Mutations of an antibody Fv modelled against a Haloferax cupin

The target was a cupin from Haloferax, with the sequence: MSDSRPEPVVKRGGDIDYEAVGAAEGMSKGVLVSDADGAPNFAIRRFVLDAGASVPKHTNEVEHEQHVLSGRYVVGIEDEEYEVEAGDSIFIPAGTVHWYRNESSEEGSFLCAVPNGDDTIQVVDDE

The starting Fv, numbered sequentially along its heavy (H:) and light (L:) chains, was: VH: QVQLKQSGPGLVQPGGSLSITCTVSGFSLTIYGVHWVRQSPGKGLEWLGVIKSKGKIKYNTPFTSRLSINKDNSKSQVFFKMNSLQSNDTAIYYCAREPSGPPGELYYWGQGTLVTVSA VL: DIQMTQSPVILSVSPGERVSFSCRASQSVGRSLHWYQQRTNGSPRLLIKYATTLLSGIPSRFSGSGSGTDFTLSINSVESEDIADYYCQQSRMGLSTFGAGTKLELK

Predicted structure:
Amino acid sequence: MSDSRPEPVVKRGGDIDYEAVGAAEGMSKGVLVSDADGAPNFAIRRFVLDAGASVPKHTNEVEHEQHVLSGRYVVGIEDEEYEVEAGDSIFIPAGTVHWYRNESSEEGSFLCAVPNGDDTIQVVDDE
Amino acid sequence: QVQLKQSGPGLVQPGGSLSITCTVSGFSLTIYGVHWVRQSPGKGLEWLGVIKSKGKIKYNTPFTSRLSINKDNSKSQVFFKMNSLQSNDTAIYYCAREPSGPPGELYYWGQGTLVTVSA
Amino acid sequence: DIQMTQSPVILSVSPGERVSFSCRASQSVGRSLHWYQQRTNGSPRLLIKYATTLLSGIPSRFSGSGSGTDFTLSINSVESEDIADYYCQQSRMGLSTFGAGTKLELK
């Protein structure tokens, strides 16, 4: 085996940079661990949904596995709507249309694991 | 350009049935749901139901027993059928498209179909 | 089922006056509340989505406020073109209910 094994890393929560998700209103993203840290297979991100956040219908080329950390919000997956809360888990297959809306007065957040690869948000275009 | 075109007006006998076709263009029924709303002088606007992009249907509770919504994605058509009409079903019936954002508001509307139920 | 109550049934105002339309939900709808204008012989026209977001092309004299159960649509200086019926709509969890409407007329 190569001696290129990635080194272990611990990243402190206070050092995570959060950036607004441009396709959304009121969503921000923090990359917790990823291939930039030497993780070869998948990344873990934390998303924050502000009170009133609205994320349009979109797809992703890779699957998303999610776990709700805080708050209560709505996830649309194809034709179904689910109210989710802290402790719930969500699987969104690749290419599946989904959206989010935080109708509450409190912030929501979730972890999201994705395989390495193209995680570009494909907003559903009606024109 | 997003458009919803509805079939023409109807005259229905009491106890009869209503059928309206909403033909859409500028968007795909495999991506967007279509809602039905009616407007009557006594009740104003009244939501009747929706057919979602994958075919799930939700009806407003009072109408569940007599309303049927279907679609043909390849023809870009949504079919509205309501049975057992009475005089208080006289209204303008509209189809309307779901938004590109999370479902909720209705921005694109058909021109409306006047339906009169007469004795 | 969520019931939507609009008040008053009729608003009679002079041009240039501020007017407010009330909409109350029987249970919380969060911010999933939308306002429509309908002029005589017209289809409904969306003015405001999600309680406060003014649609592009709608005059800035229109505004919306509220959350939960109590919502207000305001016109800060009524113009003659604003003569119409106004409806609120809740859309929580993919179900929808309209209020009975408020008629705006000029004195």

All structures, and all judgements of whether a mutation raised, lowered or preserved binding, were computed rather than measured.

1. The first mutant was H:Y32D/L:G30F/L:R31S. In CDR-H1, H:Tyr32 had rested against target Asp126 and hydrogen-bonded to its backbone, while L:Gly30 and L:Arg31 in CDR-L1 had only grazed Glu103. Compared with the starting design, the mutant was predicted to enhance affinity, and it became the parent sequence. H:Asp32 formed a salt bridge with Lys57, despite lying near the like-charged Asp126. L:Phe30 lay against Glu103 and Ser104, and L:Ser31 hydrogen-bonded to the Glu103 backbone. L:Arg92 also gained a salt bridge to Glu103, and H:Ile31 replaced H:Pro99 in bonding to Lys57. Better engagement of these two target residues probably helped, although no mutation could be credited alone.

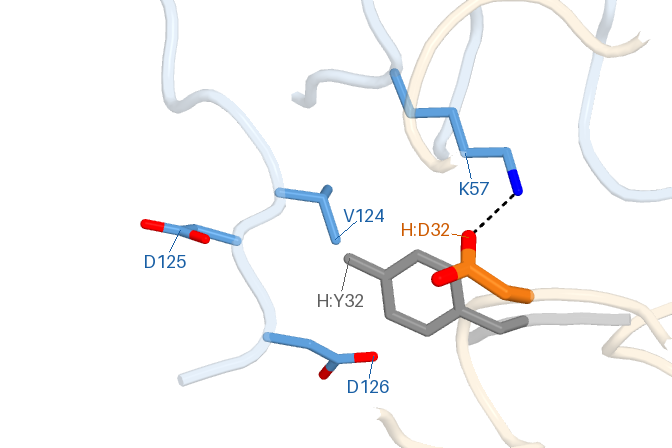
H:Y32D near target Lys57 and Asp126, with the old side chain gray, the new one orange and target residues blue. Dashes in these pictures mark polar contacts in a single prediction; only those that persist from model to model count as bonds in the text.

2. H:S53T/L:S32R/L:G94N altered three hydrogen-bonding residues: H:Ser53 (CDR-H2) had bonded to Asp79, L:Ser32 (CDR-L1) to Glu103, and the backbone of L:Gly94 (CDR-L3) to Glu81. Predicted affinity worsened greatly, and the parent sequence was kept. The complex could not be modelled reliably. Each replacement was larger, so crowding of close polar contacts was a plausible cause.

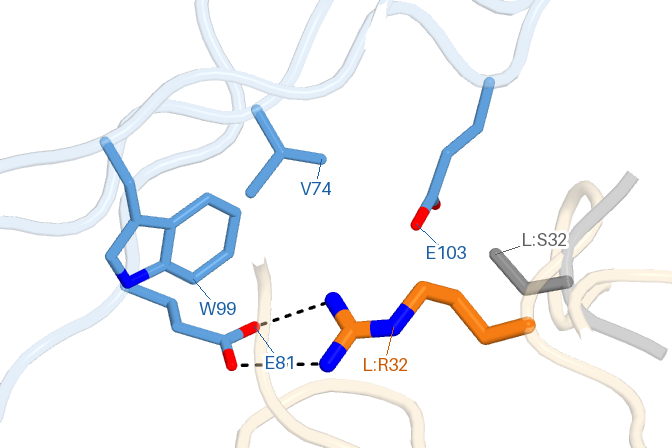
L:S32R with target Val74, Glu81, Trp99 and Glu103.

3. In L:S32D/L:M93R, the serine had bonded to Glu103, and the CDR-L3 methionine had lain across Val74, Glu81, Tyr82 and Glu83. Once these mutations were introduced, the modelled interaction weakened sharply, and they were discarded. No dependable binding geometry emerged. Aspartate might have repelled Glu103, or arginine might have fitted poorly over hydrophobic Val74; the two could not be separated.

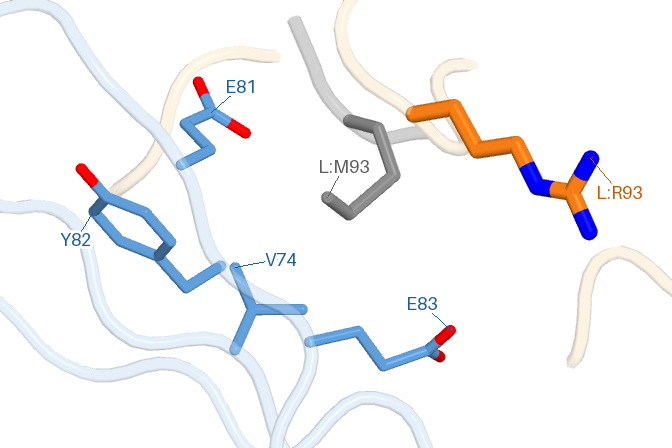
L:M93R, laid onto the parent's pose, with target Val74, Glu81, Tyr82 and Glu83.

4. L:G94Y replaced only the glycine whose backbone had bonded to Glu81. The predicted consequence was much weaker binding, so the parent sequence stood. The Fv could not be placed with confidence. Glycine needs little room and permits backbone angles that other residues disfavor, and either property might have mattered beside this target strand.

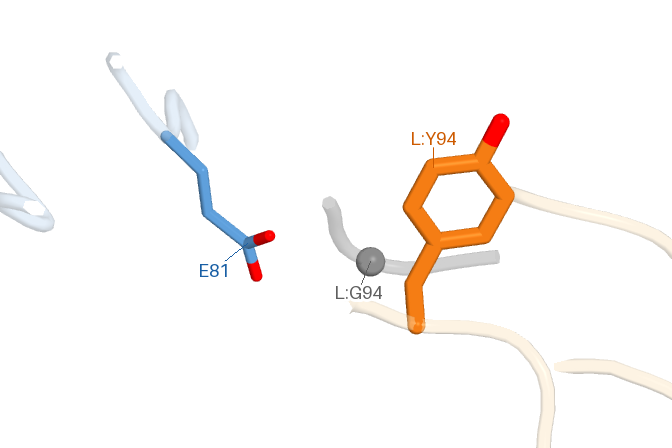
L:G94Y beside target Glu81.

5. H:P102G/L:Y50M changed a CDR-H3 proline that had nestled against Val55, Trp99 and Arg101, and a CDR-L2 tyrosine that had also leaned on Arg101. The mutant was predicted to reduce affinity severely and was not retained. Its placement was uncertain, but removing both rings presumably cost packing surface, and glycine might also have loosened the loop.

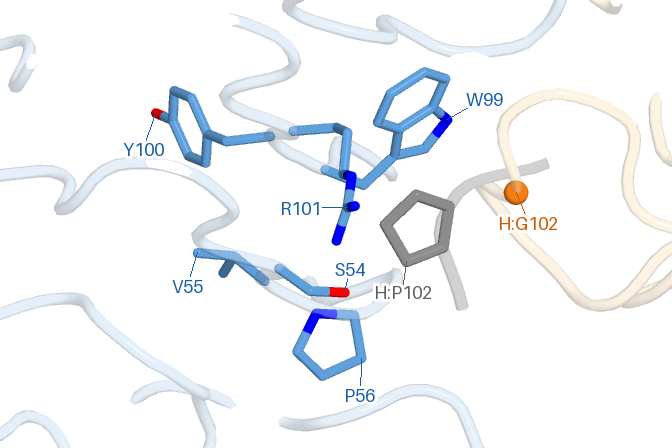
H:P102G, laid onto the parent's pose, with target Val55, Trp99 and Arg101.

6. H:P99T replaced a CDR-H3 proline that had only brushed Lys57. Computed affinity improved, and this mutant became the parent sequence. The threonine made equally little contact, but H:Pro103 now settled against Lys57. The direct contacts did not explain the gain, which perhaps arose from a small adjustment of the loop.

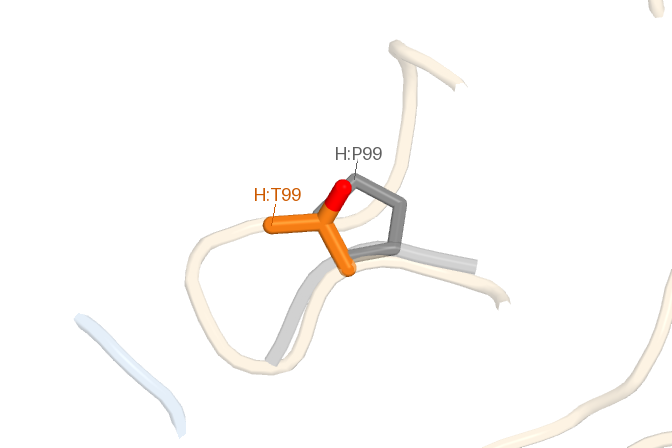
H:P99T, with no target residue close enough to be drawn.

7. The next mutant was H:R97P/L:F30D. H:Arg97 in CDR-H3, initially paired with Asp126, no longer had a steady target contact, while L:Phe30 had lain against Glu103 and Ser104. With these mutations the modelled interaction strengthened, and both were carried forward. H:Pro97 likewise made no steady contact, although H:Phe27 now rested on Asp126. L:Asp30 still touched Glu103 and formed a salt bridge with Arg72, which L:Arg92 now also approached. An acid there might have offset the repulsion between the arginines, despite nearby Glu83 and Glu103, but its contribution was not isolated.

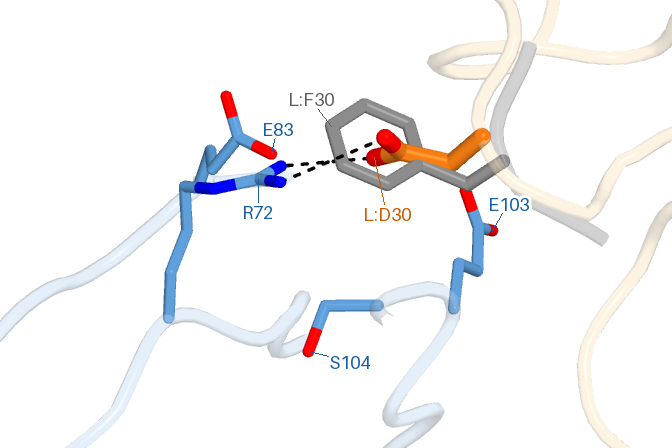
L:F30D with target Arg72, Glu83, Glu103 and Ser104.

8. L:R92E/L:M93T/L:G94P rewrote the stretch of CDR-L3 in which arginine had bridged Glu83 and Glu103, methionine had covered Val74 and Glu81 to Glu83, and glycine had bonded to Glu81. The computed consequence was greatly weakened binding, and the parent sequence was retained. No reliable complex was obtained. Charge reversal between two glutamates, a shorter packing residue and a constrained backbone could each have contributed.

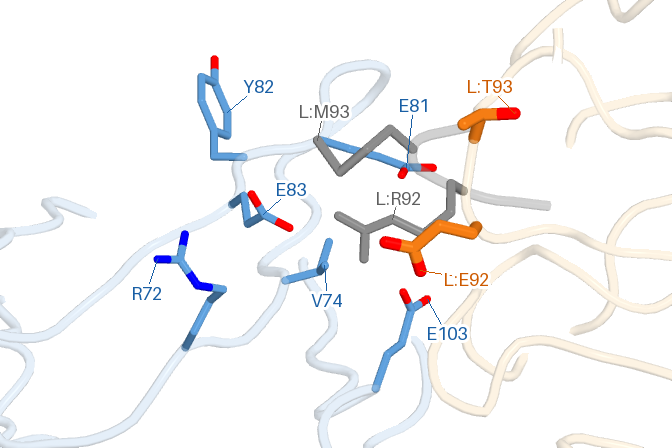
L:R92E and L:M93T with target Arg72, Val74, Glu81, Tyr82, Glu83 and Glu103.

9. H:P102S changed only the proline seated against Val55, Trp99 and Arg101. Relative to the parent sequence, it was predicted to reduce affinity and was set aside. Serine hydrogen-bonded to Arg101 but gave up the ring's packing, and H:Pro103 lost its contact with Lys57. A polar bond apparently could not replace a rigid, nonpolar fit, in keeping with mutant 5.

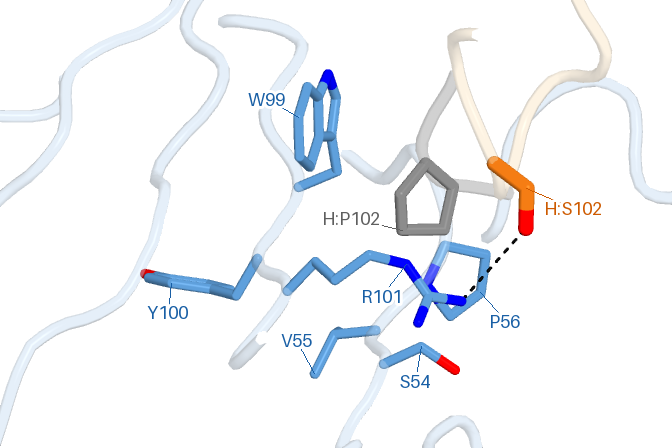
H:P102S with target Val55, Trp99 and Arg101.

10. L:G94L again replaced the glycine bonded through its backbone to Glu81. Predicted affinity worsened, though less than with tyrosine, and the glycine was kept. Leucine lay against Glu81, but the hydrogen bond disappeared, as did the contact of H:Pro103 with Lys57. Every mutant carrying a side chain here had fared worse, suggesting that glycine let the backbone approach the target closely.

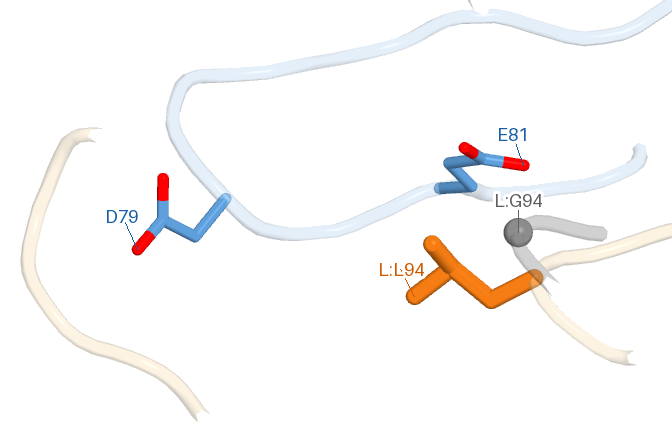
L:G94L with target Asp79 and Glu81.

11. L:R92F replaced the arginine that had paired with Glu83 and Glu103 while lying near Arg72. After this mutation the modelled interaction weakened, and the parent sequence stood. Phenylalanine scarcely reached either glutamate, and H:Pro103 again left Lys57. The salt bridges therefore seemed to outweigh any repulsion from Arg72.

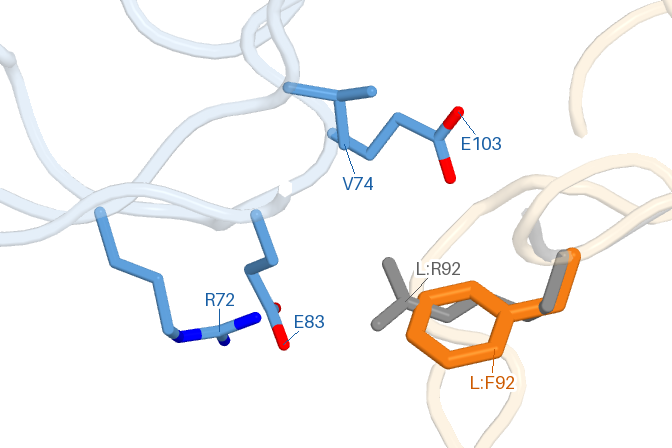
L:R92F with target Arg72, Val74, Glu83 and Glu103.

12. H:E98Y/L:Y50D/L:R92G altered the CDR-H3 glutamate paired with Lys57, the tyrosine against Arg101 and the arginine bridging Glu83 and Glu103. The predicted consequence was far weaker binding, and none was adopted. The binding mode was unresolved. Removing salt bridges from both chains along with aromatic packing was a likely cause, though only position L:92 had been tested alone.

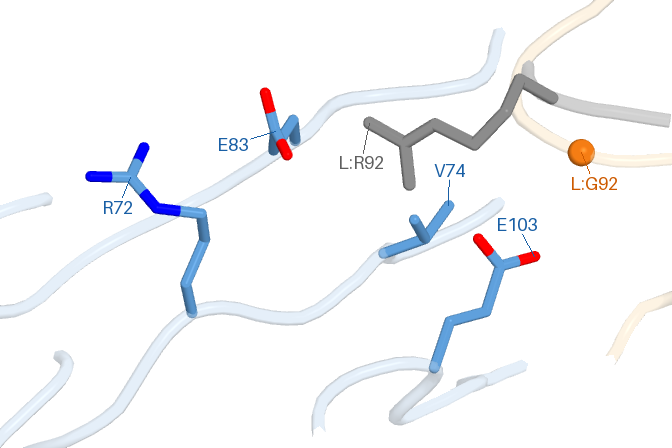
L:R92G with target Arg72, Val74, Glu83 and Glu103.

13. In H:D32E/H:G33D, the aspartate had formed a salt bridge with Lys57, which the adjacent glycine had only skimmed. The mutant was predicted to reduce affinity and was dropped. H:Glu32 kept the bridge but pressed against Asp126, and H:Asp33 lay near the like-charged Asp79. H:Glu98, H:Ser100 and H:Pro103 all lost contacts with Lys57. The added bulk and charge probably disturbed the arrangement around this lysine.

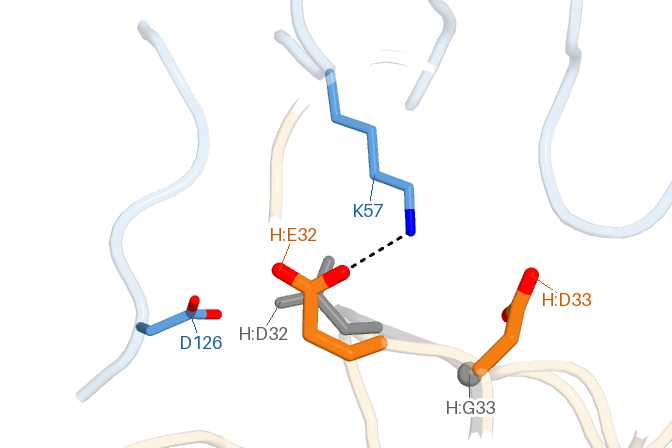
H:D32E and H:G33D with target Lys57 and Asp126.

14. H:K56N/H:T99E changed a CDR-H2 lysine that had contacted Asp79 and formed a salt bridge with Glu80, and the threonine that had grazed Lys57. Computed affinity was roughly maintained, and the parent sequence was not replaced. H:Asn56 kept the Asp79 contacts and hydrogen-bonded to Glu80, while H:Glu99 remained peripheral. The H:Gly101 backbone gained a bond to Ser54, but H:Lys52 lost a salt bridge to Glu81 and H:Pro102 lost contact with Val55. These changes might have cancelled.

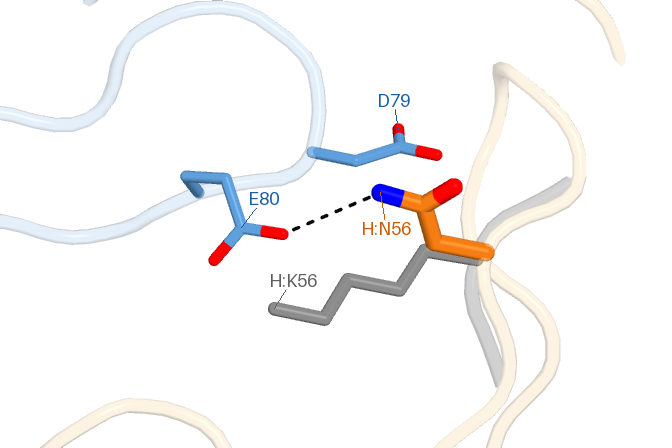
H:K56N with target Asp79 and Glu80.

15. In H:I31F/H:S100D, both original residues had bonded to Lys57 through their backbones, and the isoleucine had also touched Val124. With these mutations the modelled interaction persisted essentially unaltered, and the parent sequence remained. Both backbone bonds survived, probably because they depended little on the side chains. H:Phe31 reached Glu127 as well as Val124, while H:Phe27 lost its packing against Asp126.

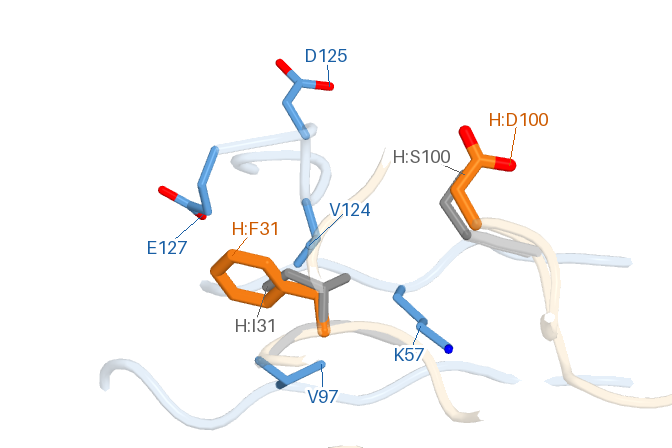
H:I31F and H:S100D with target Lys57, Val124 and Glu127.

The best design overall was mutant 7, which differed from the start by H:Y32D/H:R97P/H:P99T/L:G30D/L:R31S. It was predicted to bind far better than the starting Fv, with a confidently modelled interface, and its sequence was: VH: QVQLKQSGPGLVQPGGSLSITCTVSGFSLTIDGVHWVRQSPGKGLEWLGVIKSKGKIKYNTPFTSRLSINKDNSKSQVFFKMNSLQSNDTAIYYCAPETSGPPGELYYWGQGTLVTVSA VL: DIQMTQSPVILSVSPGERVSFSCRASQSVDSSLHWYQQRTNGSPRLLIKYATTLLSGIPSRFSGSGSGTDFTLSINSVESEDIADYYCQQSRMGLSTFGAGTKLELK

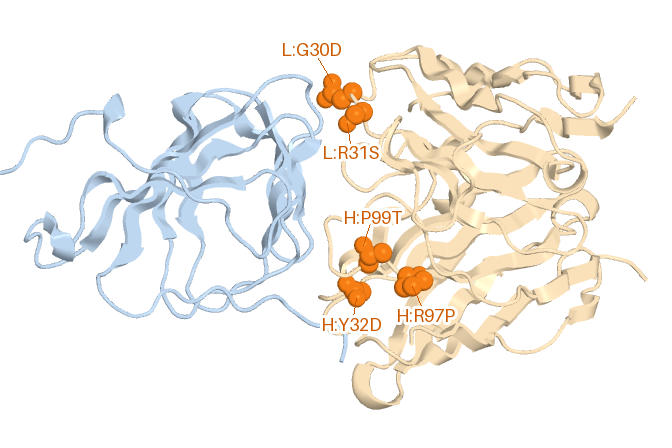
The final complex, with the target pale blue, the binder pale orange and side chains differing from the start shown as orange spheres.

Overall, the predictions favored a binder that matched this largely acidic surface while enclosing its exposed Lys57. That lysine was best served by acids at H:32 and H:98, backbone bonds from H:31 and H:100, and packing by H:Pro103. The Val55, Trp99 and Arg101 patch favored proline at H:102, with L:Tyr50 alongside. Target Glu78 to Glu81 was met by the lysines, serine and backbone of CDR-H2. On the light chain, the preferred arrangement had arginine at L:92 between Glu83 and Glu103, methionine at L:93 over Val74, glycine at L:94 beside Glu81, serines at L:31 and L:32 bonding to Glu103, and aspartate at L:30 facing Arg72. Single mutants supported H:Pro102, L:Arg92, L:Gly94 and threonine over proline at H:99; the other preferences rested on contacts and combined mutations. Positions H:31, H:56 and H:100 appeared more tolerant. The predictions argued against a side chain at L:94, loss of the charge at L:92 or the ring at H:102, and further acidic bulk at H:32 and H:33.